Engineer: A phenylalanine on a helix, with two acidic residues close by, is what stands out on this target, a MarR family transcriptional regulator from Atopobiaceae. The binder is an 88-residue helical minibinder.

Target sequence: MDVLYRESDKLYYELARNCGLSETAYWILYAIEVSGGSITQRQIASNFSYSKQTVNSALKTLEARGLVELDYVEGSRRSKLVSLTPGGRAFSDERIRPAIAAEDRAFTSLAPEERLELLRLVSAYTEAIDRELAKLREGECDR

Starting binder sequence: SKKERIEFWESFLPMLVNTAYRIIRTDLNPDEAEKVRKLIAEYLDAETPEEKLKIAHKLRELAKEIGDKLLAELFKRMIRAAEKIIEA

In silico complex, binder last:
Amino acid sequence: MDVLYRESDKLYYELARNCGLSETAYWILYAIEVSGGSITQRQIASNFSYSKQTVNSALKTLEARGLVELDYVEGSRRSKLVSLTPGGRAFSDERIRPAIAAEDRAFTSLAPEERLELLRLVSAYTEAIDRELAKLREGECDR
Amino acid sequence: SKKERIEFWESFLPMLVNTAYRIIRTDLNPDEAEKVRKLIAEYLDAETPEEKLKIAHKLRELAKEIGDKLLAELFKRMIRAAEKIIEA
Repeated sequence: MDVLYRESDKLYYELARNCGLSETAYWILYAIEVSGGSITQRQIASNFSYSKQTVNSALKTLEARGLVELDYVEGSRRSKLVSLTPGGRAFSDERIRPAIAAEDRAFTSLAPEERLELLRLVSAYTEAIDRELAKLREGECDR
Repeated sequence: SKKERIEFWESFLPMLVNTAYRIIRTDLNPDEAEKVRKLIAEYLDAETPEEKLKIAHKLRELAKEIGDKLLAELFKRMIRAAEKIIEA
């Protein structure tokens, strides 16, 4: 399980690097695509658990490269709407959408019941890890 | 610590959100997908774990109304993660 996640992360790092992007910038473009074409800075930070500063830095880079545009959201003082420019859309069609499509094909290569079972097992294992690690930390602190 | 357990469950949520987007792309028609996507946006905008939990329940009810078993199960896990964050 852990080896597969590490190999996947390495592949995504290489994809971002080959595009001339930081990983953060890559995932921002990814988020715009999966959200339907626009997303707020707040939603990006929440979705990836990034700091506001991390998101702002990556967005400045993407904006400087002409890939995204930022607009103020009515009623929000600090959350801007991020969307692709025409150049960003062309870049995404070449570099981002193919990766999303490959992930979708990998997902659908599993039978429907296998997808459900995978979700259940990952969730059960995550809860078991949380429970067992909590026991160790409490035992060390409260003896 | 409480903070470490909150961070643990918060790090799990991006995987669930990303999986939700994948399910709506593969299983739902465009109208259904848009309804779910709008609620996911509300979920991401929510400021407190209690607000996130409320929206996660709405997401699960929508998935059940649509009849997508996998999506309903995913949002059940999103509800559970939000509960863990609140319990911490």

What surrounds that phenylalanine?

Analyst: It is the target's F107, with E103 and D104 nearby. In the starting model, binder residues I23 and L70 pack against it, while R22 and R25 pair with the acids. Further along, the binder's L44 lies over the target's Q43, S46 and N47, and F8, W9 and F12 lie along T126 to D130. Structures and outcomes here are all computed, not measured, so experiments could show different binding.

Engineer: The first design changes helix 2: A to V at position 41 and D to H at position 45. Beneficial, detrimental or neutral?

Analyst: Detrimental, by prediction. D45 holds the target's R42 through its backbone and also bonds to Q43. H45 keeps Q43 and adds T40, but the R42 bond goes. Losing a negative charge beside an arginine may hurt. Position 41 only grazes Q43 either way. The starting design remains the incumbent.

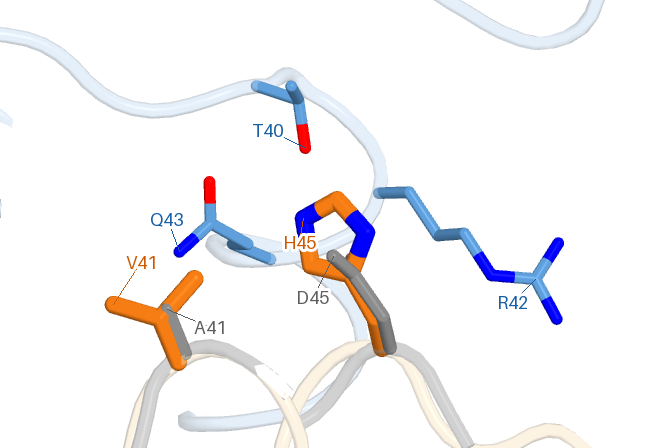
D to H at position 45 and A to V at position 41, near target residues T40, R42 and Q43, with the old side chains gray, the new ones orange and the target's residues blue. Throughout, dashed lines are the polar contacts of just the one model drawn; the text goes by what most predictions agree on, which may be fewer bonds.

Engineer: Next, on helix 4, R to Y at position 77 and A to V at position 82. Does this leave predicted affinity intact?

Analyst: No, affinity is predicted to increase. R77 forms a salt bridge with the target's E127 and packs on S123. Y77 gives up that charge pair and lies over L119, R120 and S123 instead. A broad aromatic ring probably suits this surface better, though the two mutations came together. Position 82 has no steady contact before or after. This design becomes the incumbent.

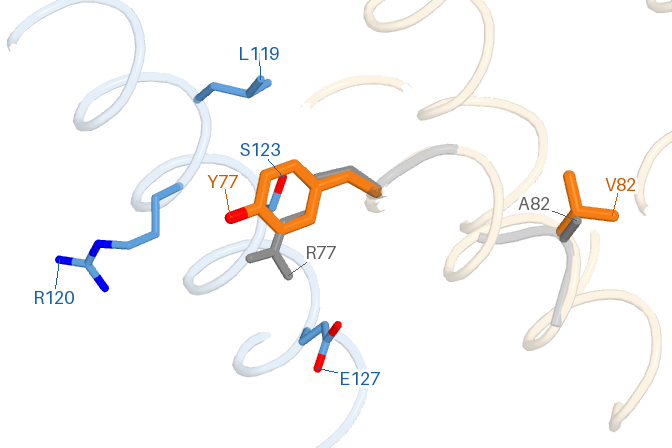
R to Y at position 77 and A to V at position 82, with target residues L119, R120, S123 and E127.

Engineer: On that new incumbent, W to H at position 9 in helix 1 and R to N at position 37 in helix 2. Does binding survive?

Analyst: No, it is predicted to weaken. W9 spans the target's T126, E127 and D130 and hydrogen-bonds to D130. H9 keeps the bond but touches only D130, probably because its ring is smaller. N37 also loses R37's contact with S35, so the blame can't be divided. The incumbent stays.

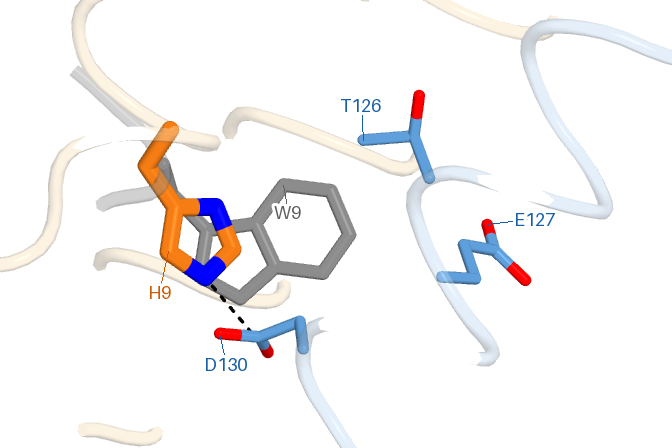
W to H at position 9, with target residues T126, E127 and D130.

Engineer: Staying on helix 1, E to M at position 10 and R to Y at position 25. What happens to target engagement?

Analyst: It is probably weaker. R25 has a salt bridge with the target's D104. Y25 turns to V34, packing there and bonding to its backbone, and a neutral ring can't replace the charge pair. M10 also loses the backbone hydrogen bond that E10 makes to S49, so either change could contribute. Neither is kept.

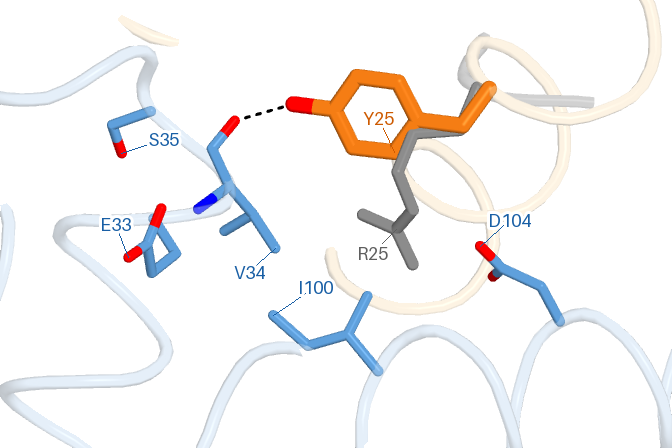
R to Y at position 25, with target residues E33, V34, S35, I100 and D104.

Engineer: Now A to Q at position 41 and L to F at position 70, which faces F107 from helix 4. Which way does affinity shift?

Analyst: Downward, the model predicts. Yet F70 keeps L70's contacts with the target's F107, R115 and L116 and adds L119, while Q41 gains a bond to the backbone of S35. Those contacts don't explain the drop. Some are lost elsewhere, including P14 against F48 and R22's bond to Y30. The incumbent is unchanged.

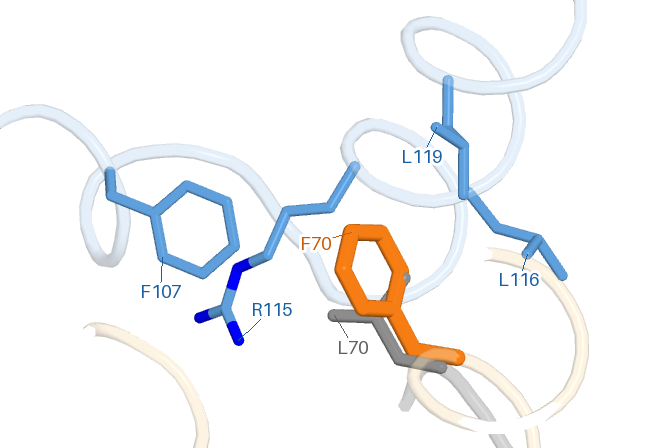
L to F at position 70, with target residues F107, R115, L116 and L119.

Engineer: Take F to V at position 12 and L to V at position 70. Is predicted binding gained or reduced?

Analyst: Reduced. F12 packs on the target's S123 and T126, but V12 only grazes T126. V70 keeps R115 and loses F107 and L116. Both side chains shrink, which likely leaves less hydrophobic contact, and E73's new salt bridge with R120 doesn't make up for it. The design is dropped.

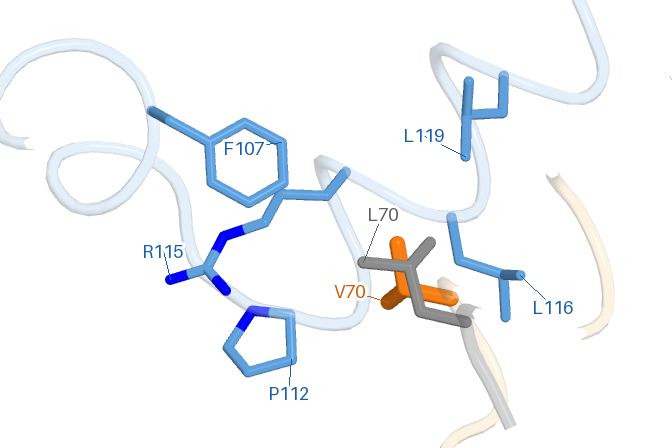
L to V at position 70, with target residues F107, P112, R115, L116 and L119.

Engineer: Still on helix 4, K to E at position 69 and A to T at position 72. Which label fits?

Analyst: Neutral, by prediction. E69 packs on the target's L116 just as K69 does, and position 72 has no steady contact in either form. The reversed charge seems tolerated, perhaps because the contact with a leucine doesn't depend on charge. The incumbent holds.

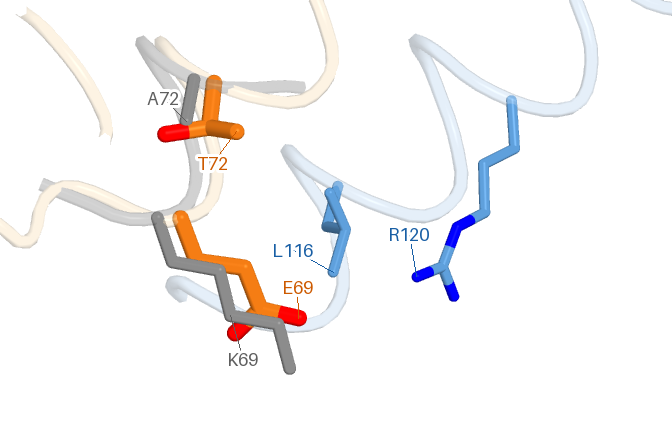
K to E at position 69 and A to T at position 72, with target residues L116 and R120.

Engineer: R to V at position 25 and L to V at position 74 are next. Is predicted affinity left intact?

Analyst: No, it is predicted to drop, and by a lot. V25 barely reaches the target's D104, so R25's salt bridge is gone, and an uncharged side chain can't restore it. V74 still packs on L119 as L74 does. That makes position 25 the more visible loss, but the pair doesn't isolate it. The incumbent remains.

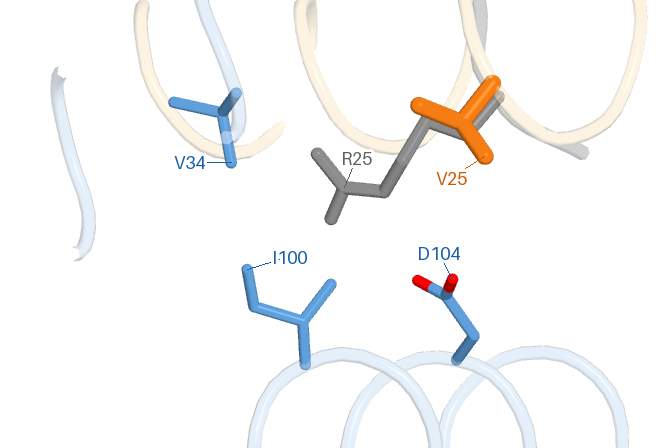
R to V at position 25, with target residues V34, I100 and D104.

Engineer: What if the charge stays? R to K at position 25, alongside L to Q at position 44 in helix 2. Does binding survive?

Analyst: No, a large loss is predicted. K25 does keep the salt bridge with the target's D104. Q44 packs on Q43 and N47 and bonds to N47, but L44's packing on S46 and its backbone bond there are gone. Suspicion falls on the polar side chain replacing a greasy one, though lysine isn't cleared. Neither change carries forward.

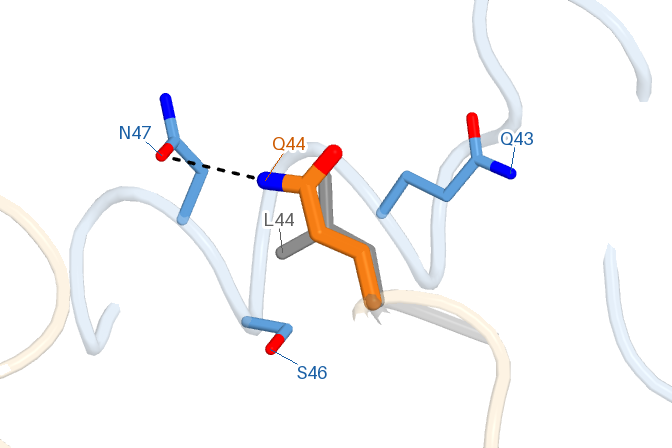
L to Q at position 44, with target residues Q43, S46 and N47.

Engineer: Then R to T at position 22, beside the acids, and R to N at position 80 in helix 4. What is the consequence for engagement?

Analyst: Probably no change. That is surprising: R22 has salt bridges with the target's E103 and D104 and a bond to Y30, and T22 keeps only the packing on F107. N80 also loses R80's salt bridge with E127. The contacts would suggest a loss, so they don't explain this result. The incumbent stays.

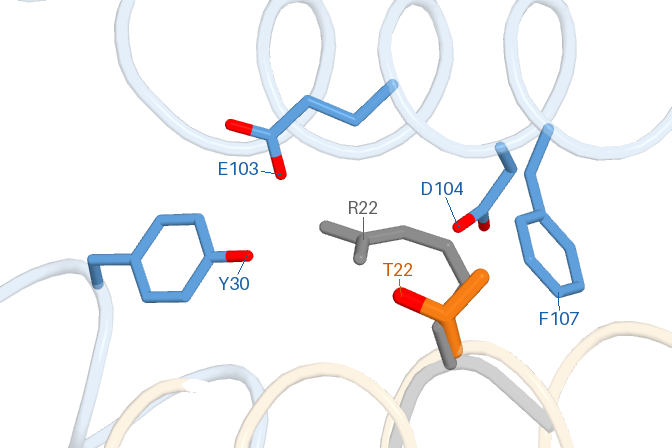
R to T at position 22, with target residues Y30, E103, D104 and F107.

Engineer: Try E to D at position 4, near the start of helix 1, and L to A at position 70. Which direction?

Analyst: Downward; affinity is predicted to fall. A70 only grazes the target's L116 and L119, where L70 packs on F107, R115 and L116. Alanine is probably too small to cover that patch. D4 merely brushes R137, and E4 has no steady contact to lose. The incumbent is kept.

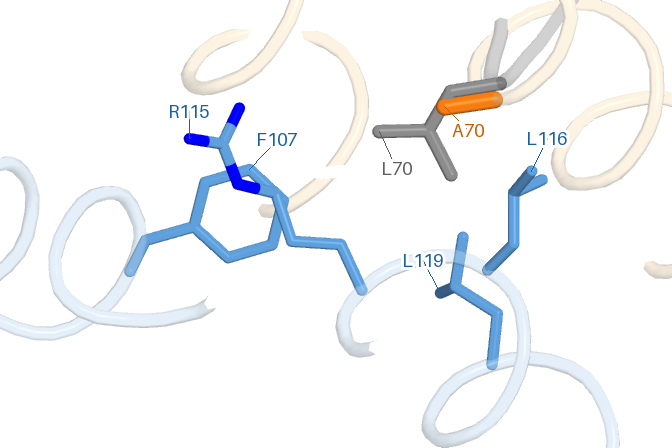
L to A at position 70, with target residues F107, R115, L116 and L119.

Engineer: L to V at position 44 and R to Y at position 80. Gained or reduced?

Analyst: Reduced, by prediction. V44 still packs on the target's Q43 but loses S46 and N47, along with the backbone bond to S46. A shorter side chain probably covers less here. Y80 packs on E127 without R80's salt bridge, so it may share the blame. The design isn't adopted.

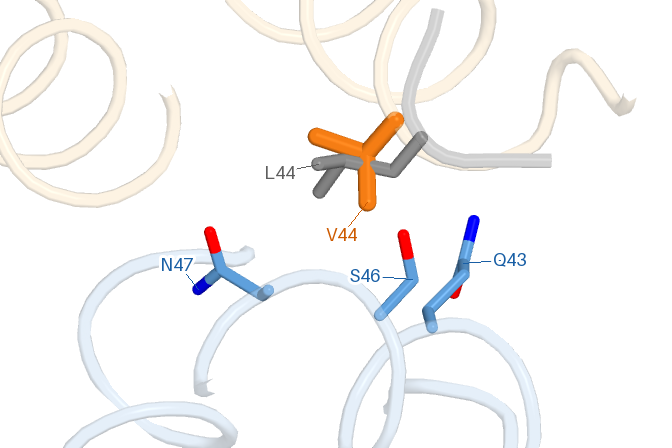
L to V at position 44, with target residues Q43, S46 and N47.

Engineer: Going larger, L to F at position 16 and L to F at position 74. How would you label that?

Analyst: Detrimental, with a large predicted drop. F74 still packs on the target's L119, and L16 barely touched the target to begin with. The local contacts don't account for the size of the loss. The added bulk may fit poorly, but that is only a guess. The incumbent remains.

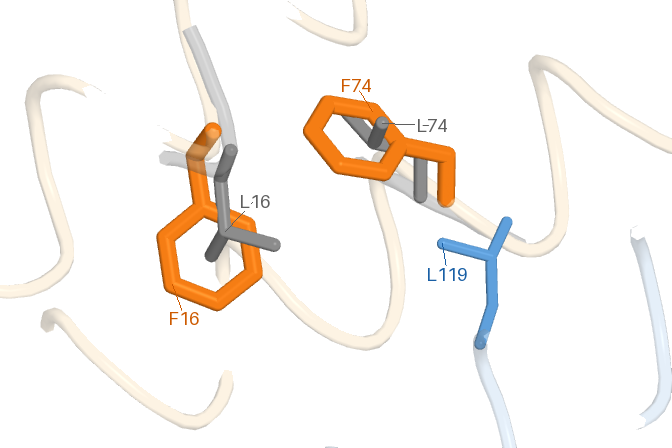
L to F at position 74 and L to F at position 16, with target residue L119.

Engineer: Back on helix 1, P to N at position 14 and T to V at position 26. Is predicted affinity intact?

Analyst: No, it is predicted to increase. P14 packs on the target's N47 and F48. N14 gives up F48 but bonds to S49 and to the backbone of N47. V26 extends T26's contact with T108 to D104 and F107. A polar side chain by N47 and a greasier one by F107 both look suitable, and the credit is shared. This design becomes the incumbent.

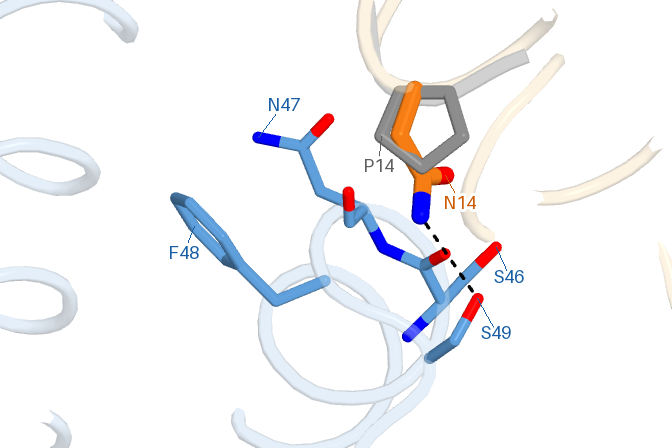
P to N at position 14, with target residues S46, N47, F48 and S49.

Engineer: From that incumbent, S to H at position 1 and R to N at position 80 again. Does binding survive?

Analyst: Yes, it is predicted to stay intact. H1 packs on the target's R137, which S1 barely meets, while N80 loses the salt bridge with E127. N14's bond to the backbone of N47 also disappears. Perhaps that outer charge pair adds little. The incumbent is unchanged.

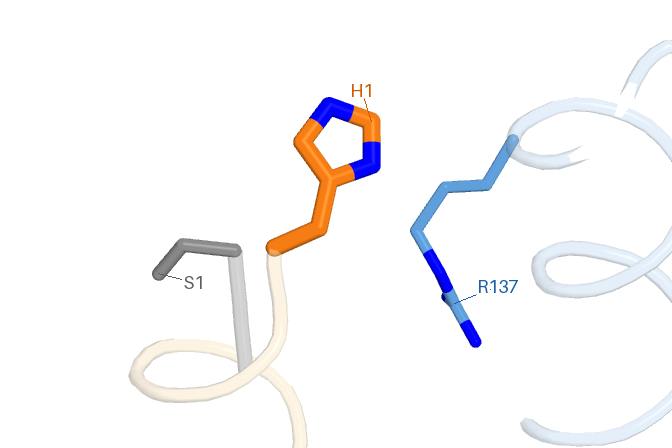
S to H at position 1, with target residue R137.

Engineer: N to H at position 14 and L to S at position 44. What does that do to engagement?

Analyst: It is probably weaker. H14 keeps the bond to the target's N47 backbone and regains F48, but loses S49. S44 bonds to N47 and packs on Q43, without L44's contacts to S46. Serine is small and polar, a likely handicap where leucine packs, though H14 may contribute. Both are set aside.

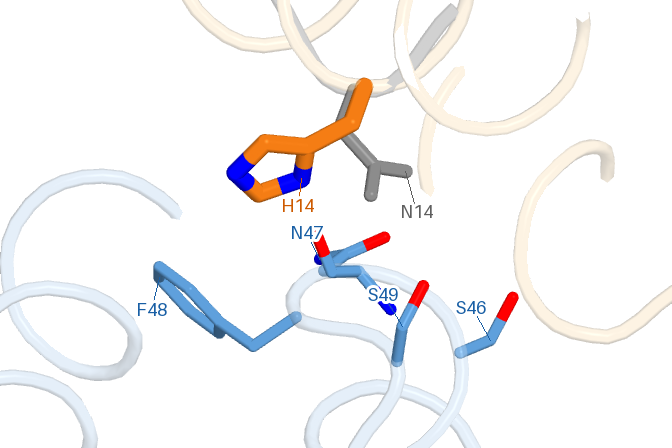
N to H at position 14, with target residues S46, N47, F48 and S49.

Engineer: Then E to S at position 4 and E to D at position 47, in the loop after helix 2. Which way does affinity move?

Analyst: Neither way, the model predicts. D47 forms salt bridges with the target's R42 and R78, where E47 only brushes R42. Position 4 has no steady contact in either form. The extra charge pairs bring no predicted benefit, and the contacts don't say why. The incumbent holds.

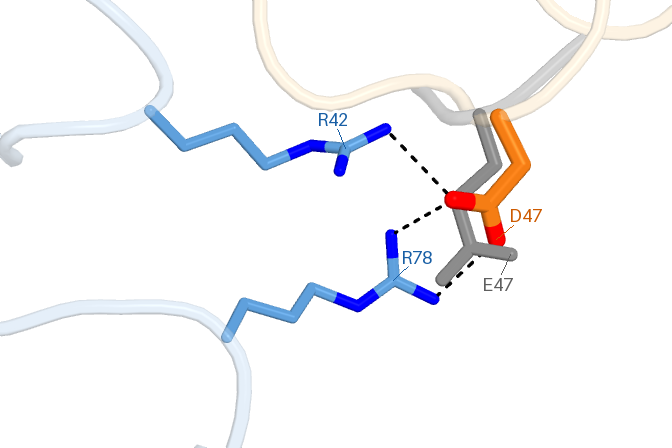
E to D at position 47, with target residues R42 and R78.

Engineer: F to L at position 8, with R to N at position 80. Gained or reduced?

Analyst: Neither; predicted binding is unchanged. L8 packs on the target's T126, I129 and D130, exactly as F8 does, so a greasy side chain may be enough without the ring. N80 swaps the salt bridge with E127 for a hydrogen bond. The incumbent stays.

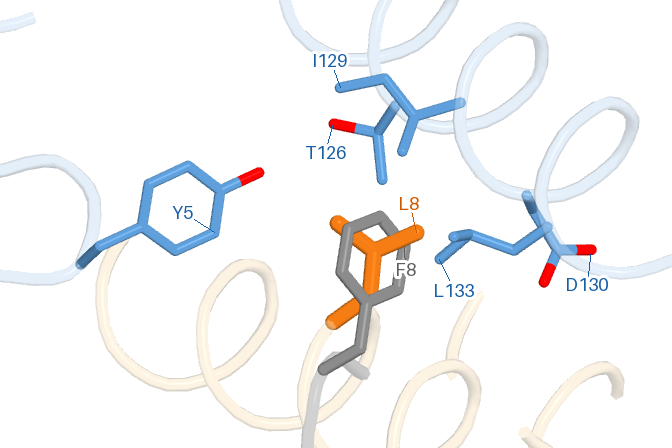
F to L at position 8, with target residues Y5, T126, I129, D130 and L133.

Engineer: And F to W at position 12 with R to Q at position 22?

Analyst: Neutral, by prediction. W12 keeps the target's S123 and T126 and adds V122. Q22 loses the salt bridges and the bond to Y30, but bonds to D104 and the backbone of E103 and still packs on F107. The larger ring may offset the lost charge, but the pair can't show it. The incumbent stands.

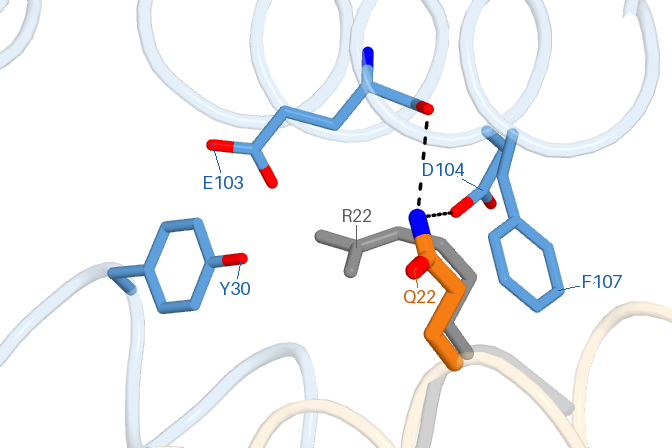
R to Q at position 22, with target residues Y30, E103, D104 and F107.

Engineer: So which design is best overall?

Analyst: The incumbent carrying N14, V26, Y77 and V82, predicted to bind far better than the starting design.

Final binder sequence: SKKERIEFWESFLNMLVNTAYRIIRVDLNPDEAEKVRKLIAEYLDAETPEEKLKIAHKLRELAKEIGDKLLAELFKYMIRAVEKIIEA

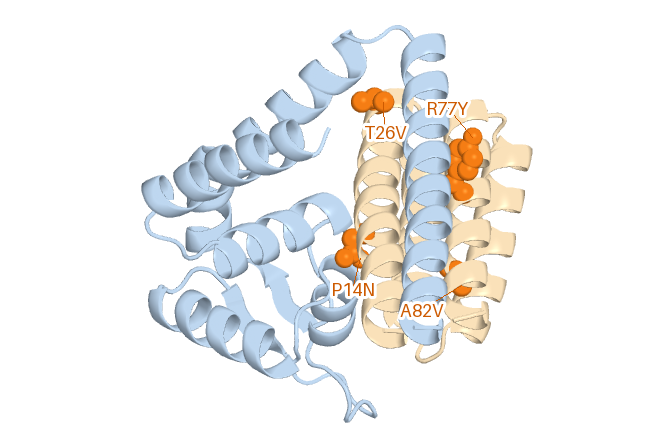
The whole final complex, with the target pale blue, the binder pale orange and the side chains that differ from the start shown as orange spheres.

Engineer: What does this target want from a binder?

Analyst: The predictions favor leucine at positions 44 and 70. At 44, Q, V and S all fell; at 70, F, V and A did, though always alongside another mutation. Leucine also looks best at 74, where V and F came with large drops despite keeping L119. Position 25 favors arginine facing D104: Y and V fell, and K fell only in company with Q44.

Along T126 to D130, keep a broad aromatic at 9 and a greasy side chain at 8, where L matches F. At 12, F or W seems suitable and V doubtful. Tyrosine at 77 suits the L119 to S123 stretch, asparagine at 14 suits N47 and S49, and valine at 26 suits F107, with the last two credited only as a pair. Aspartate at 45 is worth keeping near R42.

Positions 22 and 80 look more flexible, since losing their salt bridges was predicted neutral in several pairs. What to avoid is shrinking the greasy contacts, putting polar groups at 44, or counting on a new charge pair or extra contact to raise affinity by itself.